Student: The target is a LuxR family transcriptional regulator: MNFLFISDNYYLCQGVSSSLTSTHLIRDDADIHDLDGVDQAMDFIIAIEQDKLRNKTIRQVKKVKRDYIVLMHEIEANRAVRIDNIIYSSMHFTAHPFQQLMRFYRALRTHSFTRREYDVLKLFHLENHEIAKKLQLSQKTTSTYRVRILEKLNMRSKNILAMTRVKSAIVD

The starting minibinder is: MDIYEQFASKLSPKNRKEFKKEFKKFLKSKGLSFESKEYESDQSSLDIYEFIYKFYQKHGAKWPYD

Here is the predicted structure of the unmutated complex.
């Protein structure tokens, strides 16, 4: 099994490089475009810290891959979940959890967000009361959907920056 | 289907009996209960998948996701 590790973090790329894991450093849009020439049989791992580059890279990868892996700082270490065709796991890994992910990702059960959970997720950049108002829900009901999403994704943090980054990665 | 049933269903009857025994023992070592299905809330844990993979290897069972 061959992986392409796509990251804007030079030190992460150095740390994960091996005979089974090639790396592709993303510094700008040109590096994103270069992904068009990569072997499509490889499994892609997207570990990009900068939101704009990550969003653009995910959009580019979606054109050619039905499934891929996204690593995020906002997700609890040692956890991975498949939502539809996309696996979300933590950028806070050591060698062992990363090797576990690479070995077992195909066995992960597939989950999905409900329509209502997607509605809330699209508004994750807003405060709870603002989401509730826009969706015509009670604040309690909205908070329940937010908690369900956070639990499903194994999120470590609930602050507005973390929630905005999650929205950007999954629905933007 | 929960993670236990997902993998138990792919094993021979002999291996399934032993799998249940060893899976219960693994959960107990993690402070989790099989009977209450506490492992369902931990289905995203990579350690559970690693335990199951090692069981398959130990008992000569074919890993279904290679």
């Amino acid at each position: 099994m061959n992986f392409l590790f796509i990251s804007d973090n030079y030190y992460l790329c150095q740390g994960v490089s091996s005979s089974l894991t090639s790396t592709h450093l993303i510094r700008d849009d040109a590096d994103i475009h270069d992904l068009d020439g990569v072997d499509q049989a490889m499994d892609f791992i997207i570990a990009i810290e900068q939101d704009k580059l990550r969003n653009k890279t995910i959009r580019q990868v979606k054109k050619v891959k039905r499934d891929y892996i996204v690593l995020m700082h906002e997700i609890e270490a040692n956890r991975a979940v498949r939502i539809d065709n996309i696996i979300y796991s933590s950028m806070h890994f050591t060698a062992h959890p990363f090797q576990q992910l690479m070995r077992f990702y195909r066995a992960l059960r597939t989950h999905s967000f409900t329509r209502r959970e997607y509605d809330v997720l699209k508004l994750f950049h807003l405060e709870n009361h603002e989401i509730a108002k826009k969706l015509q829900l009670s604040q309690k009901t909205t908070s329940t959907y937010r908690v369900r999403i956070l639990e499903k994704l194994n999120m470590r943090s609930k602050n507005i920056l973390a929630m905005t980054r999650v929205k950007s990665a999954i629905v933007d | 289907m929960d993670i236990y049933e997902q993998f138990a269903s792919k094993l021979s009857p002999k291996n399934r009996k032993e799998f249940k025994k060893e899976f219960k023992k693994f959960l107990k070592s993690k402070g989790l209960s099989f009977e209450s299905k506490e492992y369902e809330s931990d289905q995203s844990s990579l350690d559970i998948y690693e335990f199951i993979y090692k069981f398959y290897q130990k008992h000569g069972a074919k890993w279904p996701y290679d």

Tutor: All structures and binding changes here are computed predictions, not laboratory measurements.

Student: What happens with Leu46Val and Asp47Trp in the binder? Leu46 rests against the target's Asn78, Gln100 and Leu101, and both old residues hydrogen-bond to Asn78, with Asp47 also bonding to Gln100.

Tutor: The pair is predicted to impair binding. No reliable pose emerges, so neither swap can be singled out. The starting design remains the baseline, which changes only when a round improves on it.

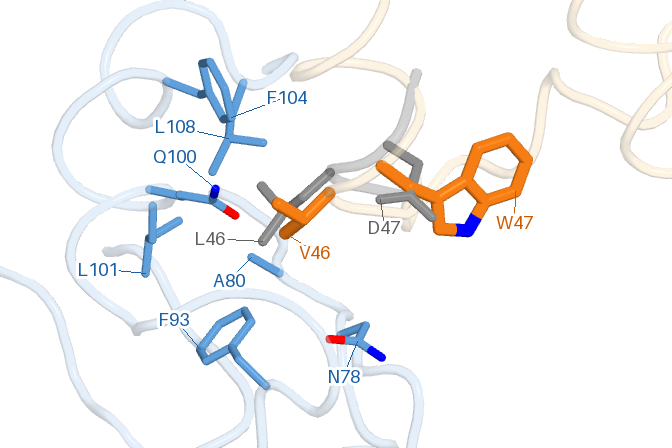
Leu46Val and Asp47Trp near the target's Asn78, Gln100 and Leu101, with old side chains gray, new ones orange and target residues blue. Dashes in these pictures mark polar contacts in a single prediction; the text goes by what most predictions agree on, which may be fewer bonds.

Student: What about Leu46Arg alone, at that same spot?

Tutor: Predicted binding suffers greatly, and the pose is again uncertain. A long, charged side chain probably fits poorly beside the target's Leu101.

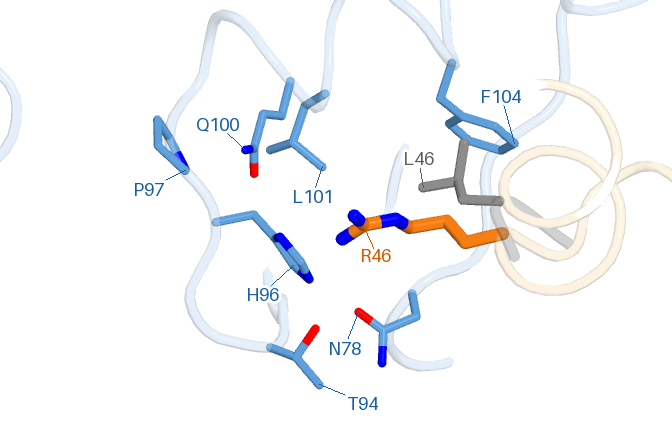
Leu46Arg near the target's Asn78, Gln100 and Leu101.

Student: Trp63, in a binder loop, leans on the target's Phe104. How does Trp63Phe fare?

Tutor: It is predicted to impair binding. The smaller ring touches Phe104 and Ala107, but the binder's Met1 and Gln6 lose hydrogen bonds to the target. Tryptophan's bulk may help seat this region.

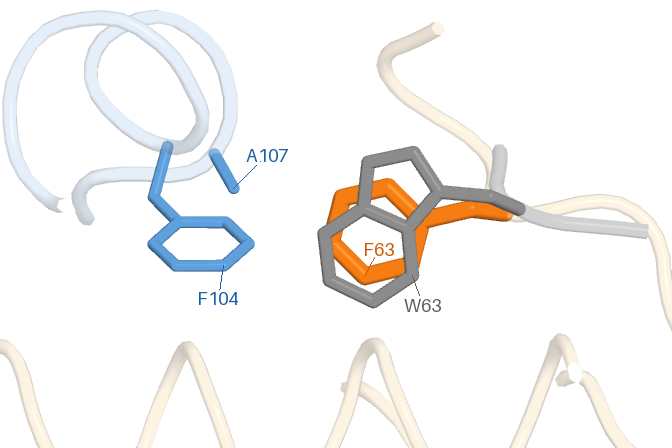
Trp63Phe beside the target's Phe104 and Ala107.

Student: Tyr49, in the binder's fourth helix, contacts the target's Phe104, Ala107 and Leu108 and hydrogen-bonds to the Arg109 backbone. What does Tyr49His do?

Tutor: The prediction is impaired binding. Histidine keeps the packing, but the Arg109 bond goes, as does the one from the binder's Gln6. A polar ring probably suits this greasy patch poorly.

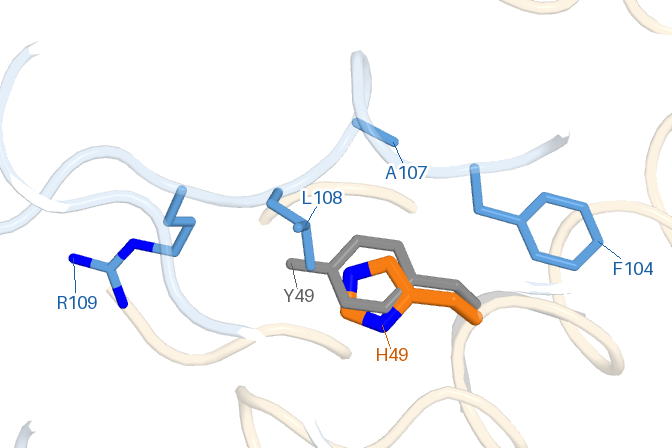
Tyr49His with the target's Phe104, Ala107, Leu108 and Arg109.

Student: And Leu46Ile with Asp66Tyr? Leu46 lies against the target's Asn78, Gln100 and Leu101, while the binder's terminal Asp66 only grazes Arg106.

Tutor: Together they are predicted to impair binding. Tyr66 gains a backbone hydrogen bond to Arg106, but Ile46 trades Leu101 for Phe104, and the binder's Asp47 loses its bond to Gln100. Isoleucine's shape may be responsible, though it isn't tested alone.

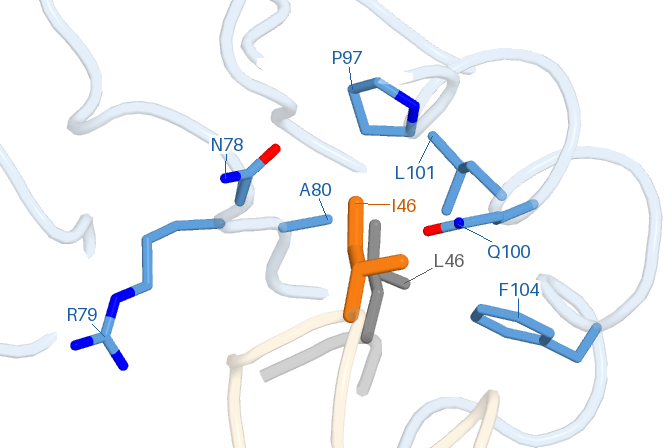
Leu46Ile among the target's Gln100, Leu101 and Phe104.

Student: What if Tyr49Leu replaces the ring on the target's Phe104, Ala107 and Leu108?

Tutor: That is predicted to improve binding and becomes the baseline. Leucine keeps those contacts, and the binder's Glu50 now packs against Gln100. The Arg109 bond disappears, along with those from the binder's Met1 and Gln6, so nonpolar fit seems to matter more here.

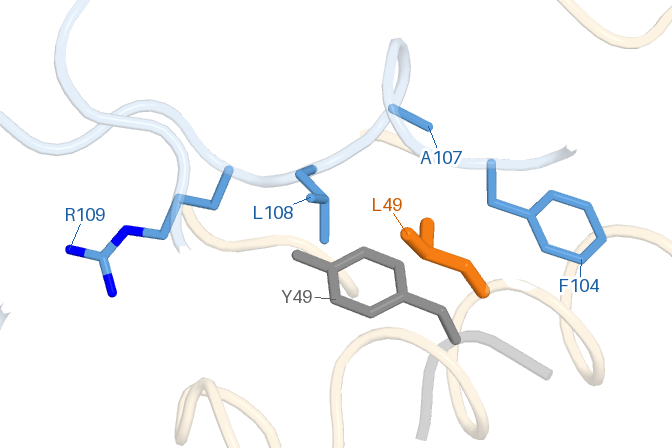
Tyr49Leu with the target's Phe104, Ala107, Leu108 and Arg109.

Student: Next come Leu49Ile and Tyr53Lys. Leu49 occupies that patch, and Tyr53, a turn along, rests on the target's Arg103 and Phe104 and hydrogen-bonds to Arg103.

Tutor: This round is predicted to impair binding severely, with no trustworthy pose. Lysine might be repelled by Arg103, or isoleucine might fit badly.

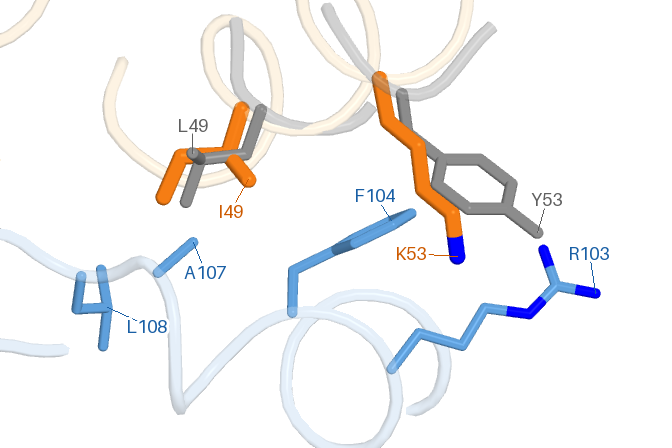
Leu49Ile and Tyr53Lys near the target's Arg103, Phe104 and Leu108.

Student: How about Tyr56Phe and Gln57Glu, further along that helix, where neither residue consistently touches the target?

Tutor: Predicted binding is essentially unchanged, so the baseline stays. The new residues make no lasting contact either, which probably explains the tolerance.

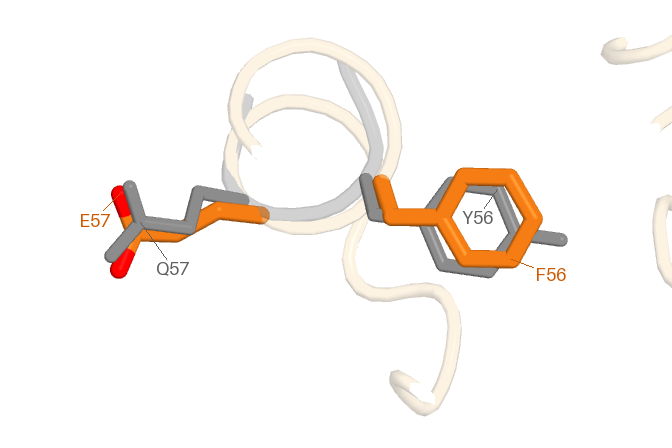
Tyr56Phe and Gln57Glu, with no target residue near enough to draw.

Student: What do Leu49Met and Tyr53Phe do? The old residues cover the target's Phe104, Ala107, Leu108 and Arg103.

Tutor: They are predicted to impair binding sharply. Met49 misses Leu108, and Phe53 keeps its packing but lacks the hydroxyl to bond with Arg103. Either loss could matter, despite a new salt bridge from the binder's Asp42 to Arg79.

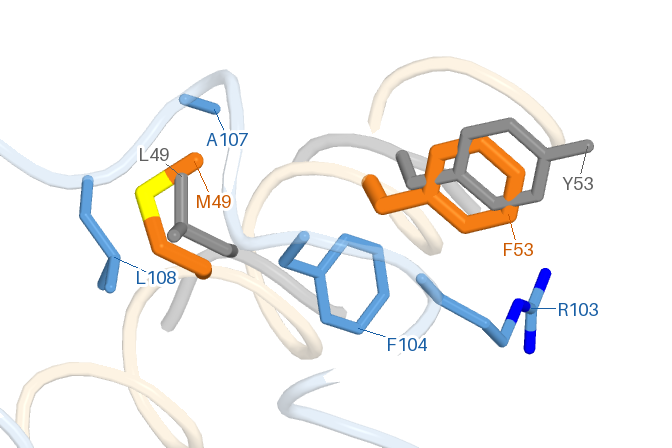
Leu49Met and Tyr53Phe with the target's Arg103, Phe104 and Leu108.

Student: Glu40, in the binder's third helix, forms a salt bridge with the target's Arg109. What about Glu40Asp?

Tutor: Little changes in predicted binding, and Glu40 stays. Aspartate keeps the bridge and adds a backbone hydrogen bond, so either acid seems to serve.

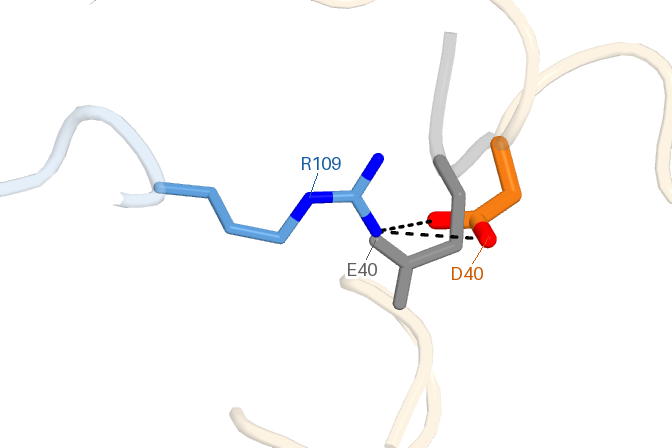
Glu40Asp beside the target's Arg109.

Student: Now Gln43Glu and Ser44Asp. In the baseline, Gln43 lies against the target's Arg79, and Ser44 has no stable partner.

Tutor: The pair is predicted to improve binding and is carried forward. Glu43 still touches Arg79, Asp44 has no stable partner, and the binder's Glu40 gains a backbone bond to Arg109. Those contacts explain little, but extra negative charge may suit this arginine-rich surface.

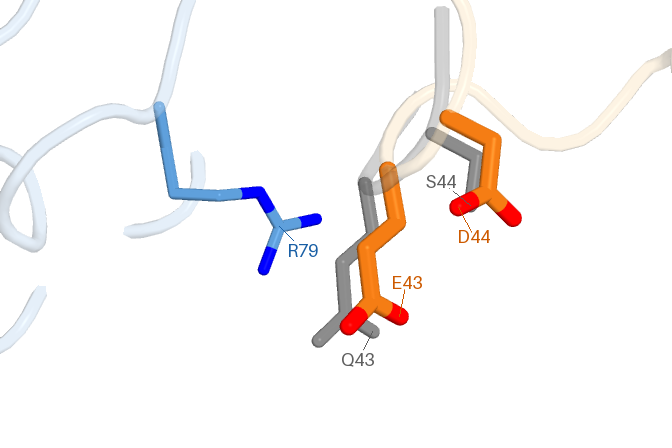
Gln43Glu and Ser44Asp near the target's Arg79.

Student: And Ser41Glu, at a neighboring position without regular target contact?

Tutor: Here the swap is predicted to impair binding. Glu41 comes close to the target's Glu151, and the binder's Glu40 loses its salt bridge to Arg109. Repulsion is a likely cause, so the placement of an acid seems to matter.

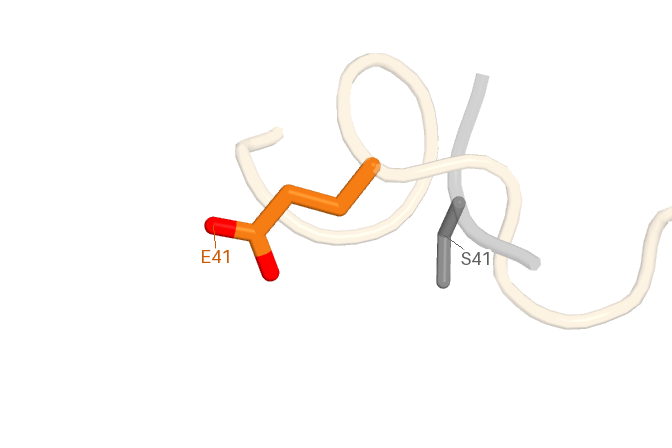
Ser41Glu, with the old binder overlaid on the new pose and no target residue near enough to draw.

Student: What of Leu49Phe with Glu50Ser? Leu49 sits on its nonpolar patch, while Glu50 hydrogen-bonds to the target's His96 and Gln100 and packs against Gln100 and Phe104.

Tutor: A large loss of binding is predicted. Phe49 keeps leucine's contacts, but Ser50 reaches only Phe104. The missing hydrogen bonds are a plausible cause, though the larger ring may contribute.

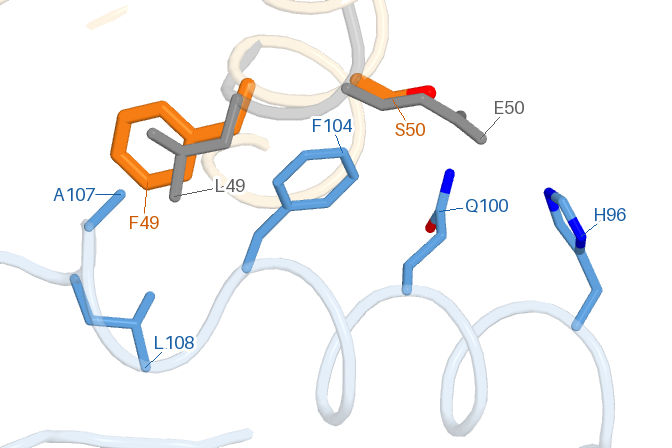
Leu49Phe and Glu50Ser with the target's His96, Gln100 and Phe104.

Student: How do Asp42Phe and Glu43Gln fare? Asp42 hydrogen-bonds to the target's His111, and Glu43 touches Arg79.

Tutor: They are predicted to improve binding, giving a new baseline. Phe42 finds no consistent partner, but the restored Gln43 packs against Arg109 and hydrogen-bonds to it. The binder's Asp44 now forms a salt bridge with Arg109 and bonds and packs with His111. That network may explain the gain, which neither swap can claim alone.

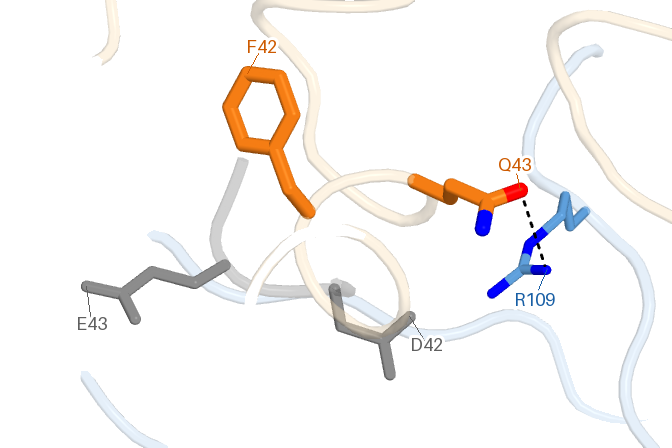
Asp42Phe and Glu43Gln near the target's Arg109, with the old binder overlaid on the new pose.

Student: What happens with Leu49Asn, on the target's Phe104, Ala107 and Leu108?

Tutor: It is predicted to impair binding greatly. Asparagine loses Leu108, and the binder's Tyr53 lets go of Arg103. Although similar to leucine in size, it is polar, which again suggests that the patch favors hydrocarbon.

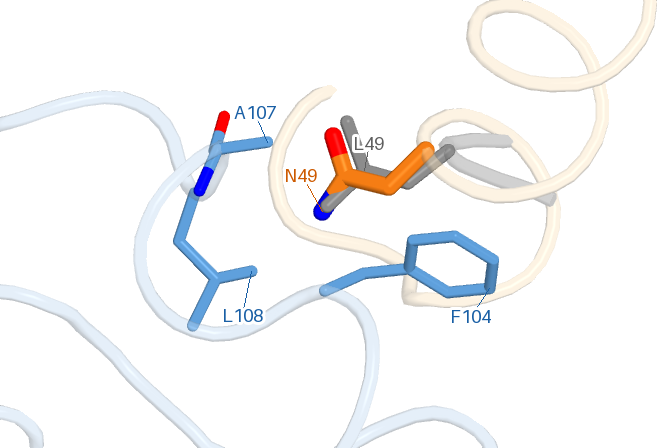
Leu49Asn with the target's Phe104, Ala107 and Leu108.

Student: And Phe7Tyr with Leu46Glu? Phe7, in the first helix, just brushes the target's Ala107, and Leu46 now nestles against Phe93, Gln100 and Leu101.

Tutor: Predicted binding falls steeply. Tyr7 bonds to the Ala107 backbone, but Glu46 retains only Gln100, the binder shifts, and its Asp44 leaves His111. As with arginine, charge at position 46 is the likely trouble, though this round doesn't isolate it.

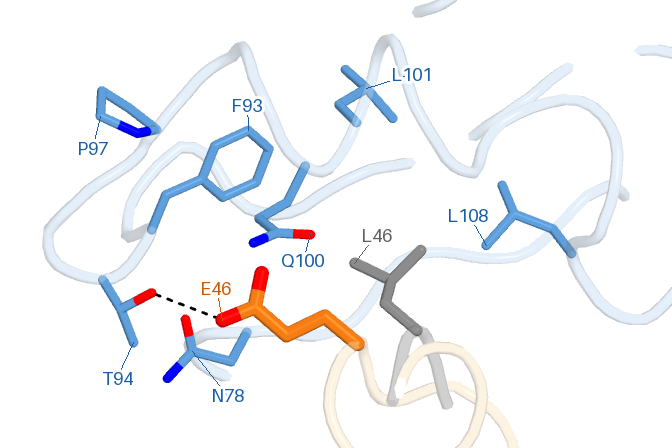
Leu46Glu near the target's Phe93, Gln100 and Leu101.

Student: What about Ile3Trp with Leu49Phe? Ile3 rests on the target's Arg109, and Leu49 on Phe104, Ala107 and Leu108.

Tutor: The combination is predicted to impair binding. Phe49 keeps the patch, but Trp3 hardly reaches Arg109. In a shifted pose, the binder's Phe42 meets Arg79, Ala80 and Phe93, while its Glu40 and Gln43 lose their bonds to Arg109. Added bulk at either site may displace the binder.

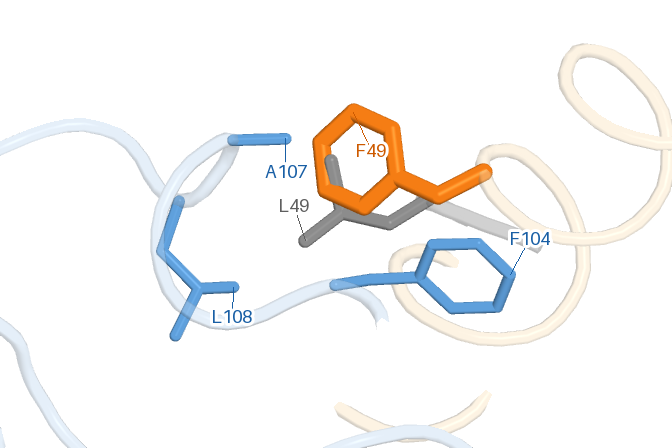
Leu49Phe with the target's Phe104, Ala107 and Leu108.

Student: And Glu50Leu with Tyr53Gln? Glu50 hydrogen-bonds to the target's Gln100, Tyr53 to Arg103, and both touch Phe104.

Tutor: These are predicted to impair binding heavily. Leu50 loses Gln100, while Gln53 still bonds to Arg103 but no longer packs against it. The pose moves, and the binder's Gln43 leaves Arg109. Both positions probably need to combine packing with hydrogen bonding.

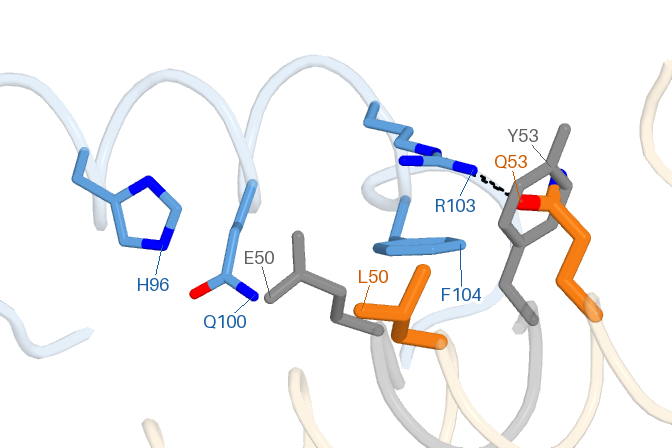
Glu50Leu and Tyr53Gln with the target's Gln100, Arg103 and Phe104.

Student: Which design comes out best overall?

Tutor: The baseline carrying Asp42Phe, Ser44Asp and Tyr49Leu. It is predicted to bind far better than the start, with a confidently modelled interface. Its sequence is: MDIYEQFASKLSPKNRKEFKKEFKKFLKSKGLSFESKEYESFQDSLDILEFIYKFYQKHGAKWPYD

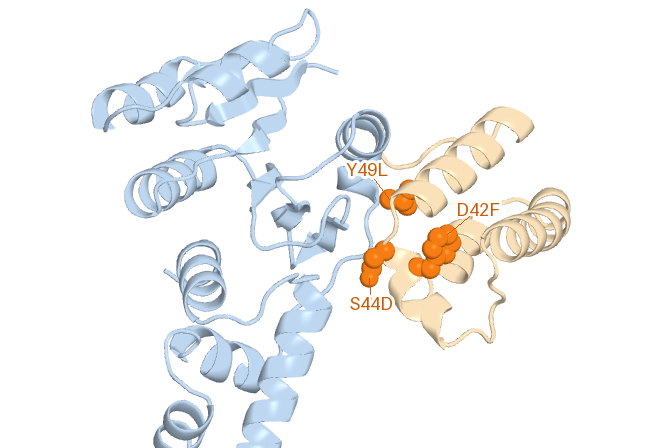
The final complex, with the target pale blue, the binder pale orange and side chains that differ from the start as orange spheres.

Student: So what does this target want from a binder?

Tutor: The predictions favor leucines on the binder's fourth helix: Leu46 against the target's Phe93, Gln100 and Leu101, and Leu49 against Phe104, Ala107 and Leu108. Around them, they favor the binder's Asp47 and Glu50 bonding to Gln100, Tyr53 both packing and bonding with Arg103, and a large ring at Trp63 over Phe104, although only Trp63 among these is swapped alone.

On the third helix, they favor acids at 40 and 44 and glutamine at 43, gathered around the target's Arg109 and His111. They disfavor charge at binder position 46, polar side chains at 49, and an acid at 41 near the target's Glu151.